Biochemist: The target is a Tox-PL-2 domain-containing protein from Cyanophyceae, possibly just one domain of it: MSALSDEEIYQAIGRIVANFGLYQCNECANAVMHWLQKNNIKGRIIKIQTAFGEDYIISTRLENQGITDSITLNGIHYGVEVKDRIFDNLSTQGLTVNDWRNDFECPSGEFLIEYLDDIS

The starting design is a 92-residue minibinder: MRPMTLFEKAMKRFGKKMAAGEDGPQTKRRARRFLRNAIEHDYGRPASDEDVEYVFEVLMKLVAEAKAAGDGSQFDAMLERNYQEAKAFIER

Modelled complex:
Amino acid sequence: MSALSDEEIYQAIGRIVANFGLYQCNECANAVMHWLQKNNIKGRIIKIQTAFGEDYIISTRLENQGITDSITLNGIHYGVEVKDRIFDNLSTQGLTVNDWRNDFECPSGEFLIEYLDDIS
Amino acid sequence: MRPMTLFEKAMKRFGKKMAAGEDGPQTKRRARRFLRNAIEHDYGRPASDEDVEYVFEVLMKLVAEAKAAGDGSQFDAMLERNYQEAKAFIER
Repeated sequence: MSALSDEEIYQAIGRIVANFGLYQCNECANAVMHWLQKNNIKGRIIKIQTAFGEDYIISTRLENQGITDSITLNGIHYGVEVKDRIFDNLSTQGLTVNDWRNDFECPSGEFLIEYLDDIS
Repeated sequence: MRPMTLFEKAMKRFGKKMAAGEDGPQTKRRARRFLRNAIEHDYGRPASDEDVEYVFEVLMKLVAEAKAAGDGSQFDAMLERNYQEAKAFIER
């Protein structure tokens, strides 16, 4: 039984998320959760969804790179919270919960946030 | 009291944001982008560049009016008037 440091965990998750492109947030979250479960590390899926049925979310992380495409086709995006960081398919570095929540924008500016056990 | 369309919600959001001083170039680019998306959502068809630019200018007029008013008590009335102007143009 090995005890991974926080930094070792974050680096491992960063390598996993790097395999997933735009629109693969479901697959990315599932891969991270699988790795966490295999290593007996606690994590939670976090879901962010537009409040009024919008299907367009931008990410400030991607906008800063010149990418203004929607990160979603259905107004829903997923990440995985591990300790106090959230990881998703949009960058290899985890963000604090506050920074992750503030990364997203949509036409109304209103979101619903929910923690889940799985995406199914 | 009628439910707001997504287009009107976007005007409200960016109108308040820019009237409060968040009116830099990035906010204006986001406003154009989100107004286009909201119009297309509400009308079920592509928005023309002419529609988007006209509505953006109406939004900037709303912002100027809100800044001149000095408090938020009149914002909903200003929004309604400007929304109807923008709507009339889109539906011409």

Where does it sit?

Structural biologist: Mostly against target loops, around Phe52 to Ile58 and Glu105 to Gly109, with helical Thr60, Glu63 and Asn64 alongside. Every structure and binding outcome here is computed, and none is measured.

Biochemist: With the starting design as our template, could H41R give a tighter hold?

Structural biologist: No, the predicted hold stays similar. His41, on binder helix 2, only grazes target Gly53. Arginine hydrogen-bonds to that backbone and forms a salt bridge with target Asp55, yet these contacts bring no evident gain. The template stays.

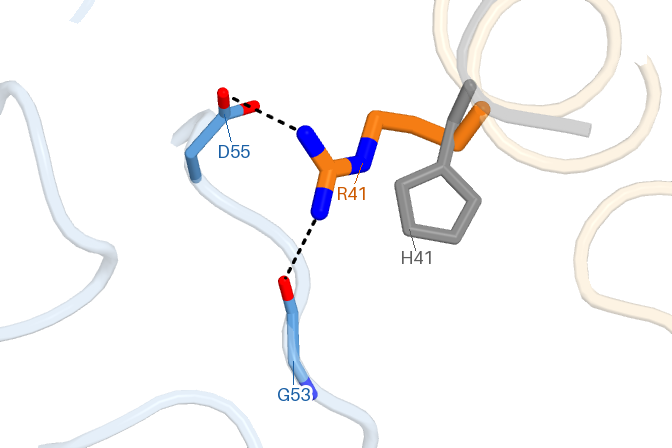
H41R near target Gly53 and Asp55, with the old side chain gray, the new one orange and target residues blue. Dashes in these pictures mark polar contacts in a single prediction; the text goes by what most predictions agree on, which may be fewer bonds.

Biochemist: If we swap in R13N, does the binder hold on any differently?

Structural biologist: Yes, it is predicted to hold far better. On helix 1, Arg13 lies against target Glu105, Ser108 and Gly109, pairing with the glutamate's charge. Asparagine keeps the Ser108 contact and hydrogen-bonds to Glu105 and the target's Pro107 backbone, while binder Lys17 takes over the salt bridge. A short amide may fit this loop more neatly. This variant becomes the template.

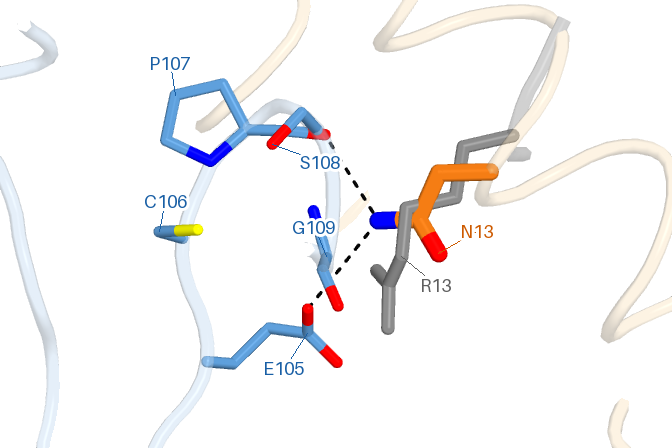
R13N beside the target stretch from Glu105 to Gly109.

Biochemist: Any binding penalty from N37S?

Structural biologist: None predicted, and no bonus either. Both side chains rest against target Tyr56 from helix 2, so the smaller one apparently suffices. The template keeps Asn37.

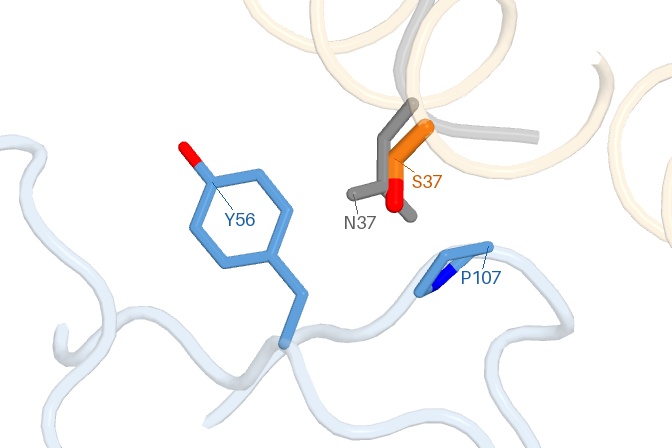
N37S with target Tyr56 and Pro107.

Biochemist: What is the expected outcome of R30L?

Structural biologist: Binding is likely much impaired relative to the template. Arg30, on helix 2, touches target Ile58, hydrogen-bonds to Thr60 and forms a salt bridge with Glu63. Leucine retains only the Ile58 contact, suggesting that arginine's charged tip matters as well as its hydrocarbon stem. Arg30 stays.

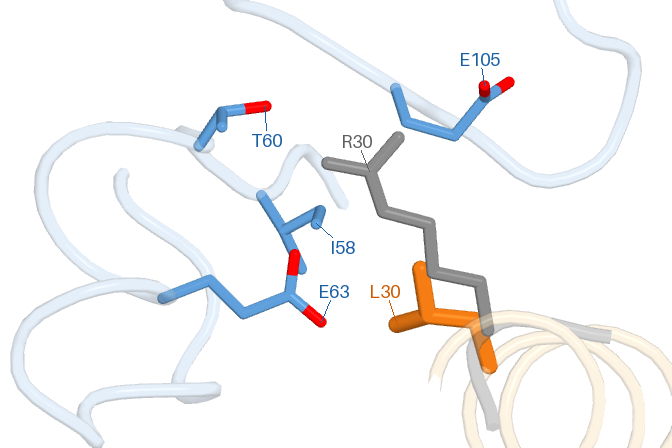
R30L with target Ile58, Thr60, Glu63 and Glu105.

Biochemist: I'm curious whether N13D with R33Y leaves the target bound more firmly.

Structural biologist: No, far less firmly in the prediction, so neither is kept. In the template, Asn13 hydrogen-bonds to target Glu105, while Arg33 on helix 2 meets target Tyr56 and Thr68 and pairs with Glu63. The variant cannot be placed reliably, leaving its contacts unknown. Adding a negative charge and removing a positive one plausibly suits this acidic surface poorly, but the effects can't be separated.

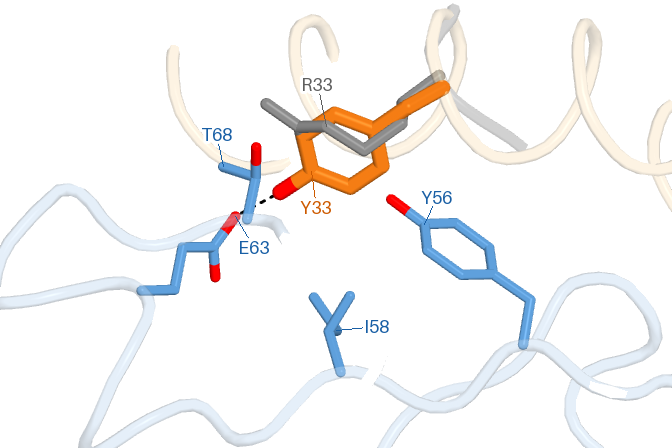
R33Y with target Tyr56, Ile58, Glu63 and Thr68.

Biochemist: True or false: R30S with F34I would favor binding.

Structural biologist: False; the pair is predicted to disfavor it. On helix 2, isoleucine reaches the same target residues as Phe34: Tyr56, Ile58, Glu105, Cys106 and Pro107. Binder Ser30 hydrogen-bonds to target Glu63 but gives up the salt bridge and the Ile58 and Thr60 contacts, and binder Gln26 stops resting against Glu63. Either smaller side chain could contribute, and the template stands.

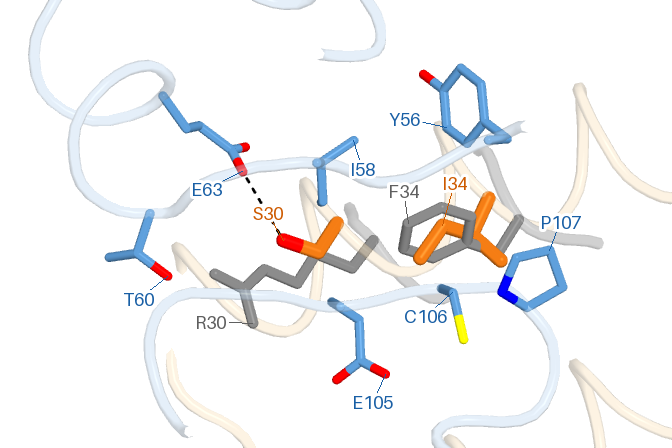
R30S and F34I with target Tyr56, Ile58, Thr60, Glu63 and Glu105 to Pro107.

Biochemist: Could L6T with F34Y tighten the hold?

Structural biologist: No, the modelled hold is much looser. Leu6, on helix 1, touches target Glu54 and Pro107, whereas threonine reaches only Glu54. Binder Tyr34 keeps phenylalanine's partners, but binder Gln26 loses its contacts with target Glu63. Both substitutions add a hydroxyl to a nonpolar position, which may be costly to bury. Neither carries forward.

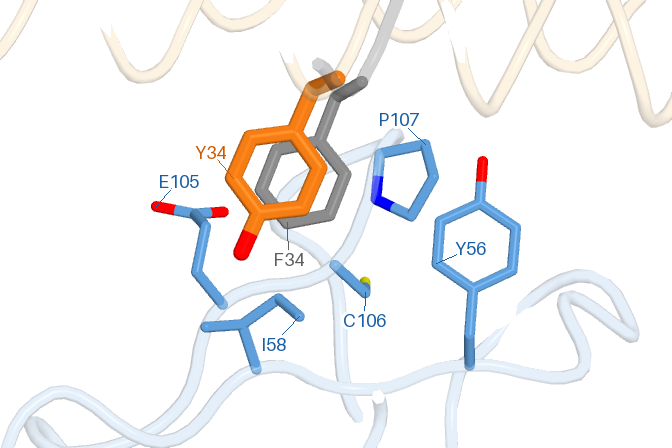
F34Y with target Tyr56, Ile58 and Glu105 to Pro107.

Biochemist: If we swap in K9A and F14M, does the hold change?

Structural biologist: Yes, it is predicted to improve, making this the template. Both sit on helix 1. Ala9 touches target Phe52 and Ser108 as lysine does, while Met14 gives up phenylalanine's contact with target Glu105 and finds no lasting partner. Binder Leu6 shifts from target Pro107 to Phe52 and Ser108, and binder Asn13 gains target Gly109. Hydrogen bonds from binder Asn13 to target Glu105 and binder Arg30 to target Thr60 disappear. The helix may settle more comfortably, though neither substitution can take the credit alone.

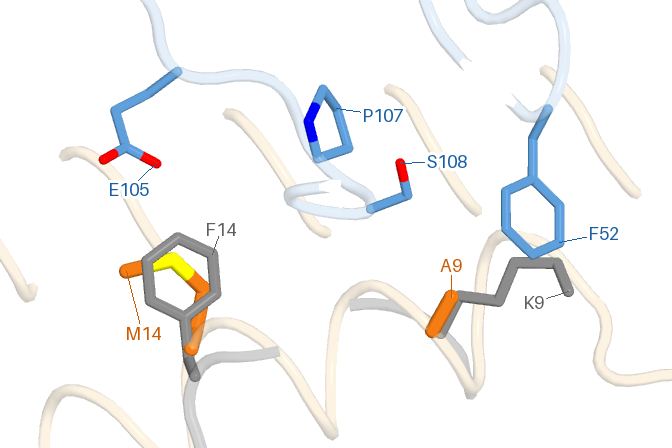
K9A and F14M with target Phe52, Glu105, Pro107 and Ser108.

Biochemist: Any penalty from R30G with F34Y?

Structural biologist: Yes, a predicted penalty. Lacking a side chain, binder Gly30 loses target Ile58 and the Glu63 salt bridge, and it may also weaken the helix. Binder Tyr34 keeps target Tyr56, Cys106 and Pro107 but misses Ile58 and Glu105. Binder Asn13 and Gln26 shed contacts too. Either substitution could be responsible, and the template is unchanged.

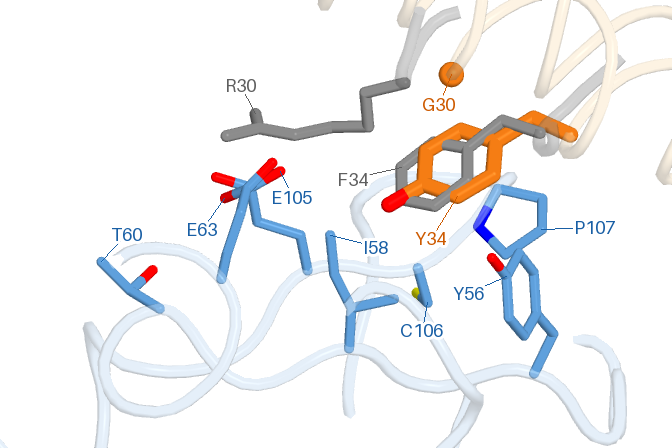
R30G and F34Y with target Tyr56, Ile58, Thr60, Glu63 and Glu105 to Pro107.

Biochemist: What should we expect from L6F relative to the template?

Structural biologist: Expect greatly impaired binding. Phenylalanine still meets target Phe52 and Glu54 but loses Ser108. Binder Ala9, Asn37 and His41 also part from target Phe52, Pro107 and Glu54, respectively. The rigid ring seems to fit poorly enough to disturb both helices, so Leu6 stays.

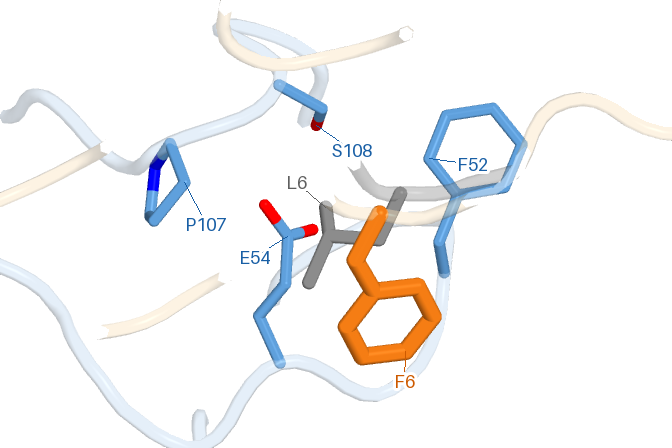
L6F with target Phe52, Glu54, Pro107 and Ser108.

Biochemist: Does L6M with K17R leave the target bound more firmly?

Structural biologist: No, far less firmly, as modelled. Binder Met6 keeps target Phe52 and Glu54 but loses Ser108, while Arg17 on helix 1 preserves the salt bridge to target Glu105. Binder Asn13, Gln26 and Arg33 also lose contacts. Leucine's branched shape may matter, although K17R could share the blame. Neither is kept.

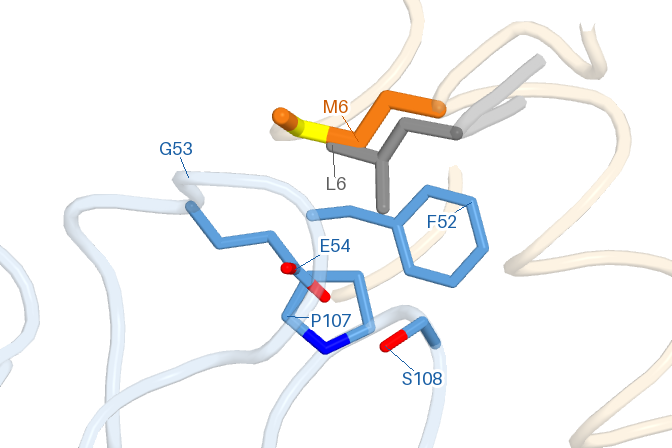
L6M with target Phe52 to Glu54, Pro107 and Ser108.

Biochemist: True or false: L6Q with F34W would favor binding.

Structural biologist: False; the prediction strongly disfavors it. Binder Gln6 hydrogen-bonds to the backbone of target Phe52 and Gly53 but loses Ser108, and binder Trp34 keeps phenylalanine's partners. Elsewhere, binder Met4 gains target Phe52, binder Asn13 trades target Gly109 for Pro107, and binder Arg33 and Asn37 lose contacts. Burying a polar amide or accommodating a larger ring may cost more than the new bonds return. The template stands.

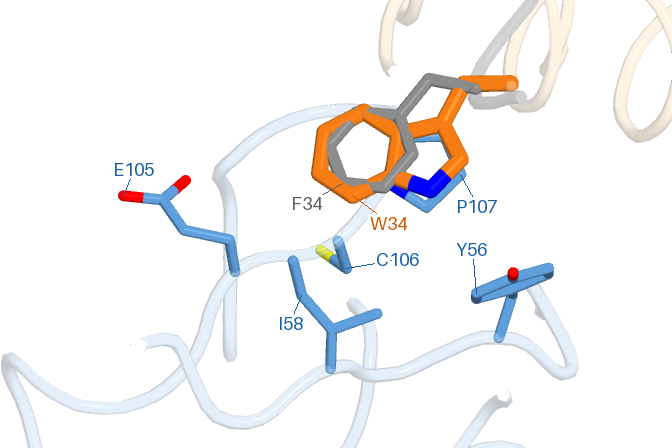
F34W with target Tyr56, Ile58 and Glu105 to Pro107.

Biochemist: Could F7L with K61R give a tighter hold?

Structural biologist: No, the computed hold stays similar. Binder positions 7, on helix 1, and 61, on helix 3, have no persistent target contact before or after. Neither substitution is adopted.

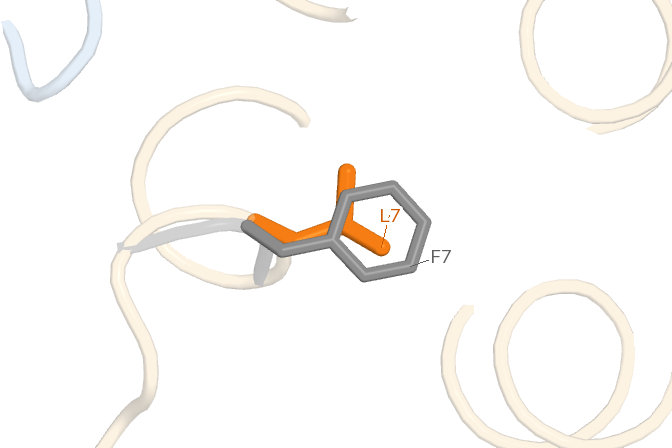
F7L, with no target residue near enough to draw.

Biochemist: If we swap in M1Q and P25E, is the hold any different?

Structural biologist: Not really; the prediction is much as before. Binder position 1, in a loop, and position 25, on helix 2, form no lasting target contacts in either version, which may explain why the added charge matters little. The template stays.

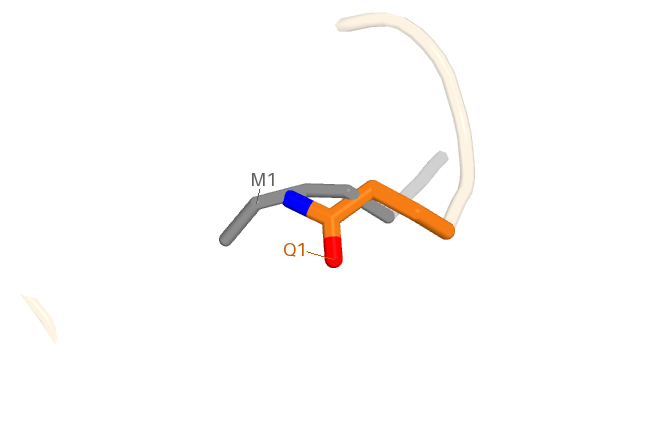
M1Q, with no target residue close enough to show.

Biochemist: Any penalty from F7L alone?

Structural biologist: None expected, and no bonus. One hydrophobic side chain replaces another, and neither steadily engages the target. The template keeps Phe7.

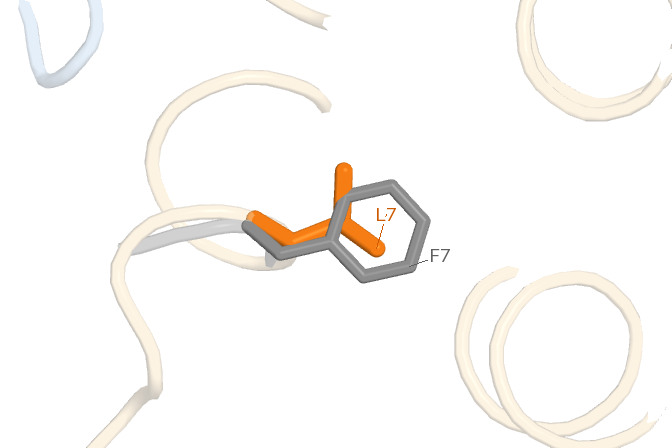
F7L, with no target residue within drawing range.

Biochemist: And the expected outcome of M1Q alone?

Structural biologist: Likely comparable to the template. Neither residue settles against the target from the binder's N terminus, and Met1 stays.

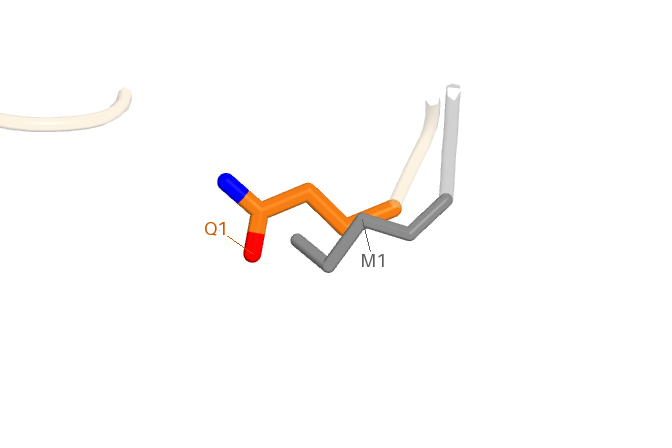
M1Q, with no target residue near enough to appear.

Biochemist: Which design ranks best overall?

Structural biologist: The one carrying R13N, K9A and F14M, with a confidently modelled interface and far better predicted binding than the start: MRPMTLFEAAMKNMGKKMAAGEDGPQTKRRARRFLRNAIEHDYGRPASDEDVEYVFEVLMKLVAEAKAAGDGSQFDAMLERNYQEAKAFIER

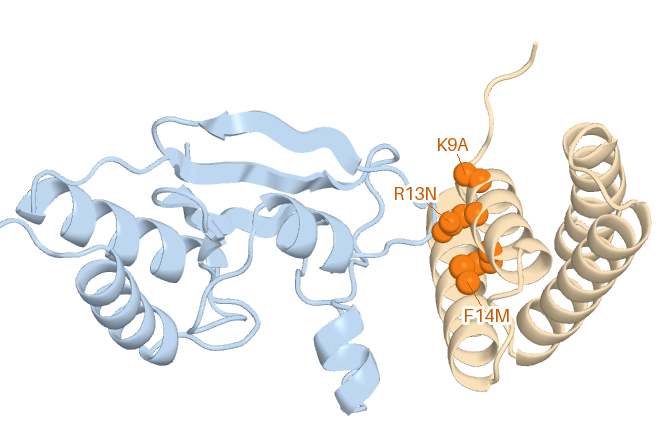
The final complex, with the target pale blue, the binder pale orange and side chains differing from the start as orange spheres.

Biochemist: So what does this target want from a binder?

Structural biologist: On helix 1, the predictions favor Leu6 and Ala9 against target Phe52 and Ser108, though alanine's benefit is seen only alongside Met14. They favor a short, neutral amide at binder position 13, bonding to the backbone of target Cys106 and Pro107, with binder Lys17 supplying a positive charge for target Glu105.

On helix 2, they favor Phe34 against the target patch around Tyr56, Ile58 and Pro107, and binder Gln26, Arg30 and Arg33 around target Glu63. Substitutions tried at binder positions 37 and 41, or at 1, 7, 25 and 61, change little. The predictions argue against an aromatic ring like phenylalanine's at position 6 and against removing Arg30's charged tip. Every other variant replacing binder Leu6, Arg33 or Phe34, or making position 13 acidic, also fares worse, although that evidence comes from paired substitutions.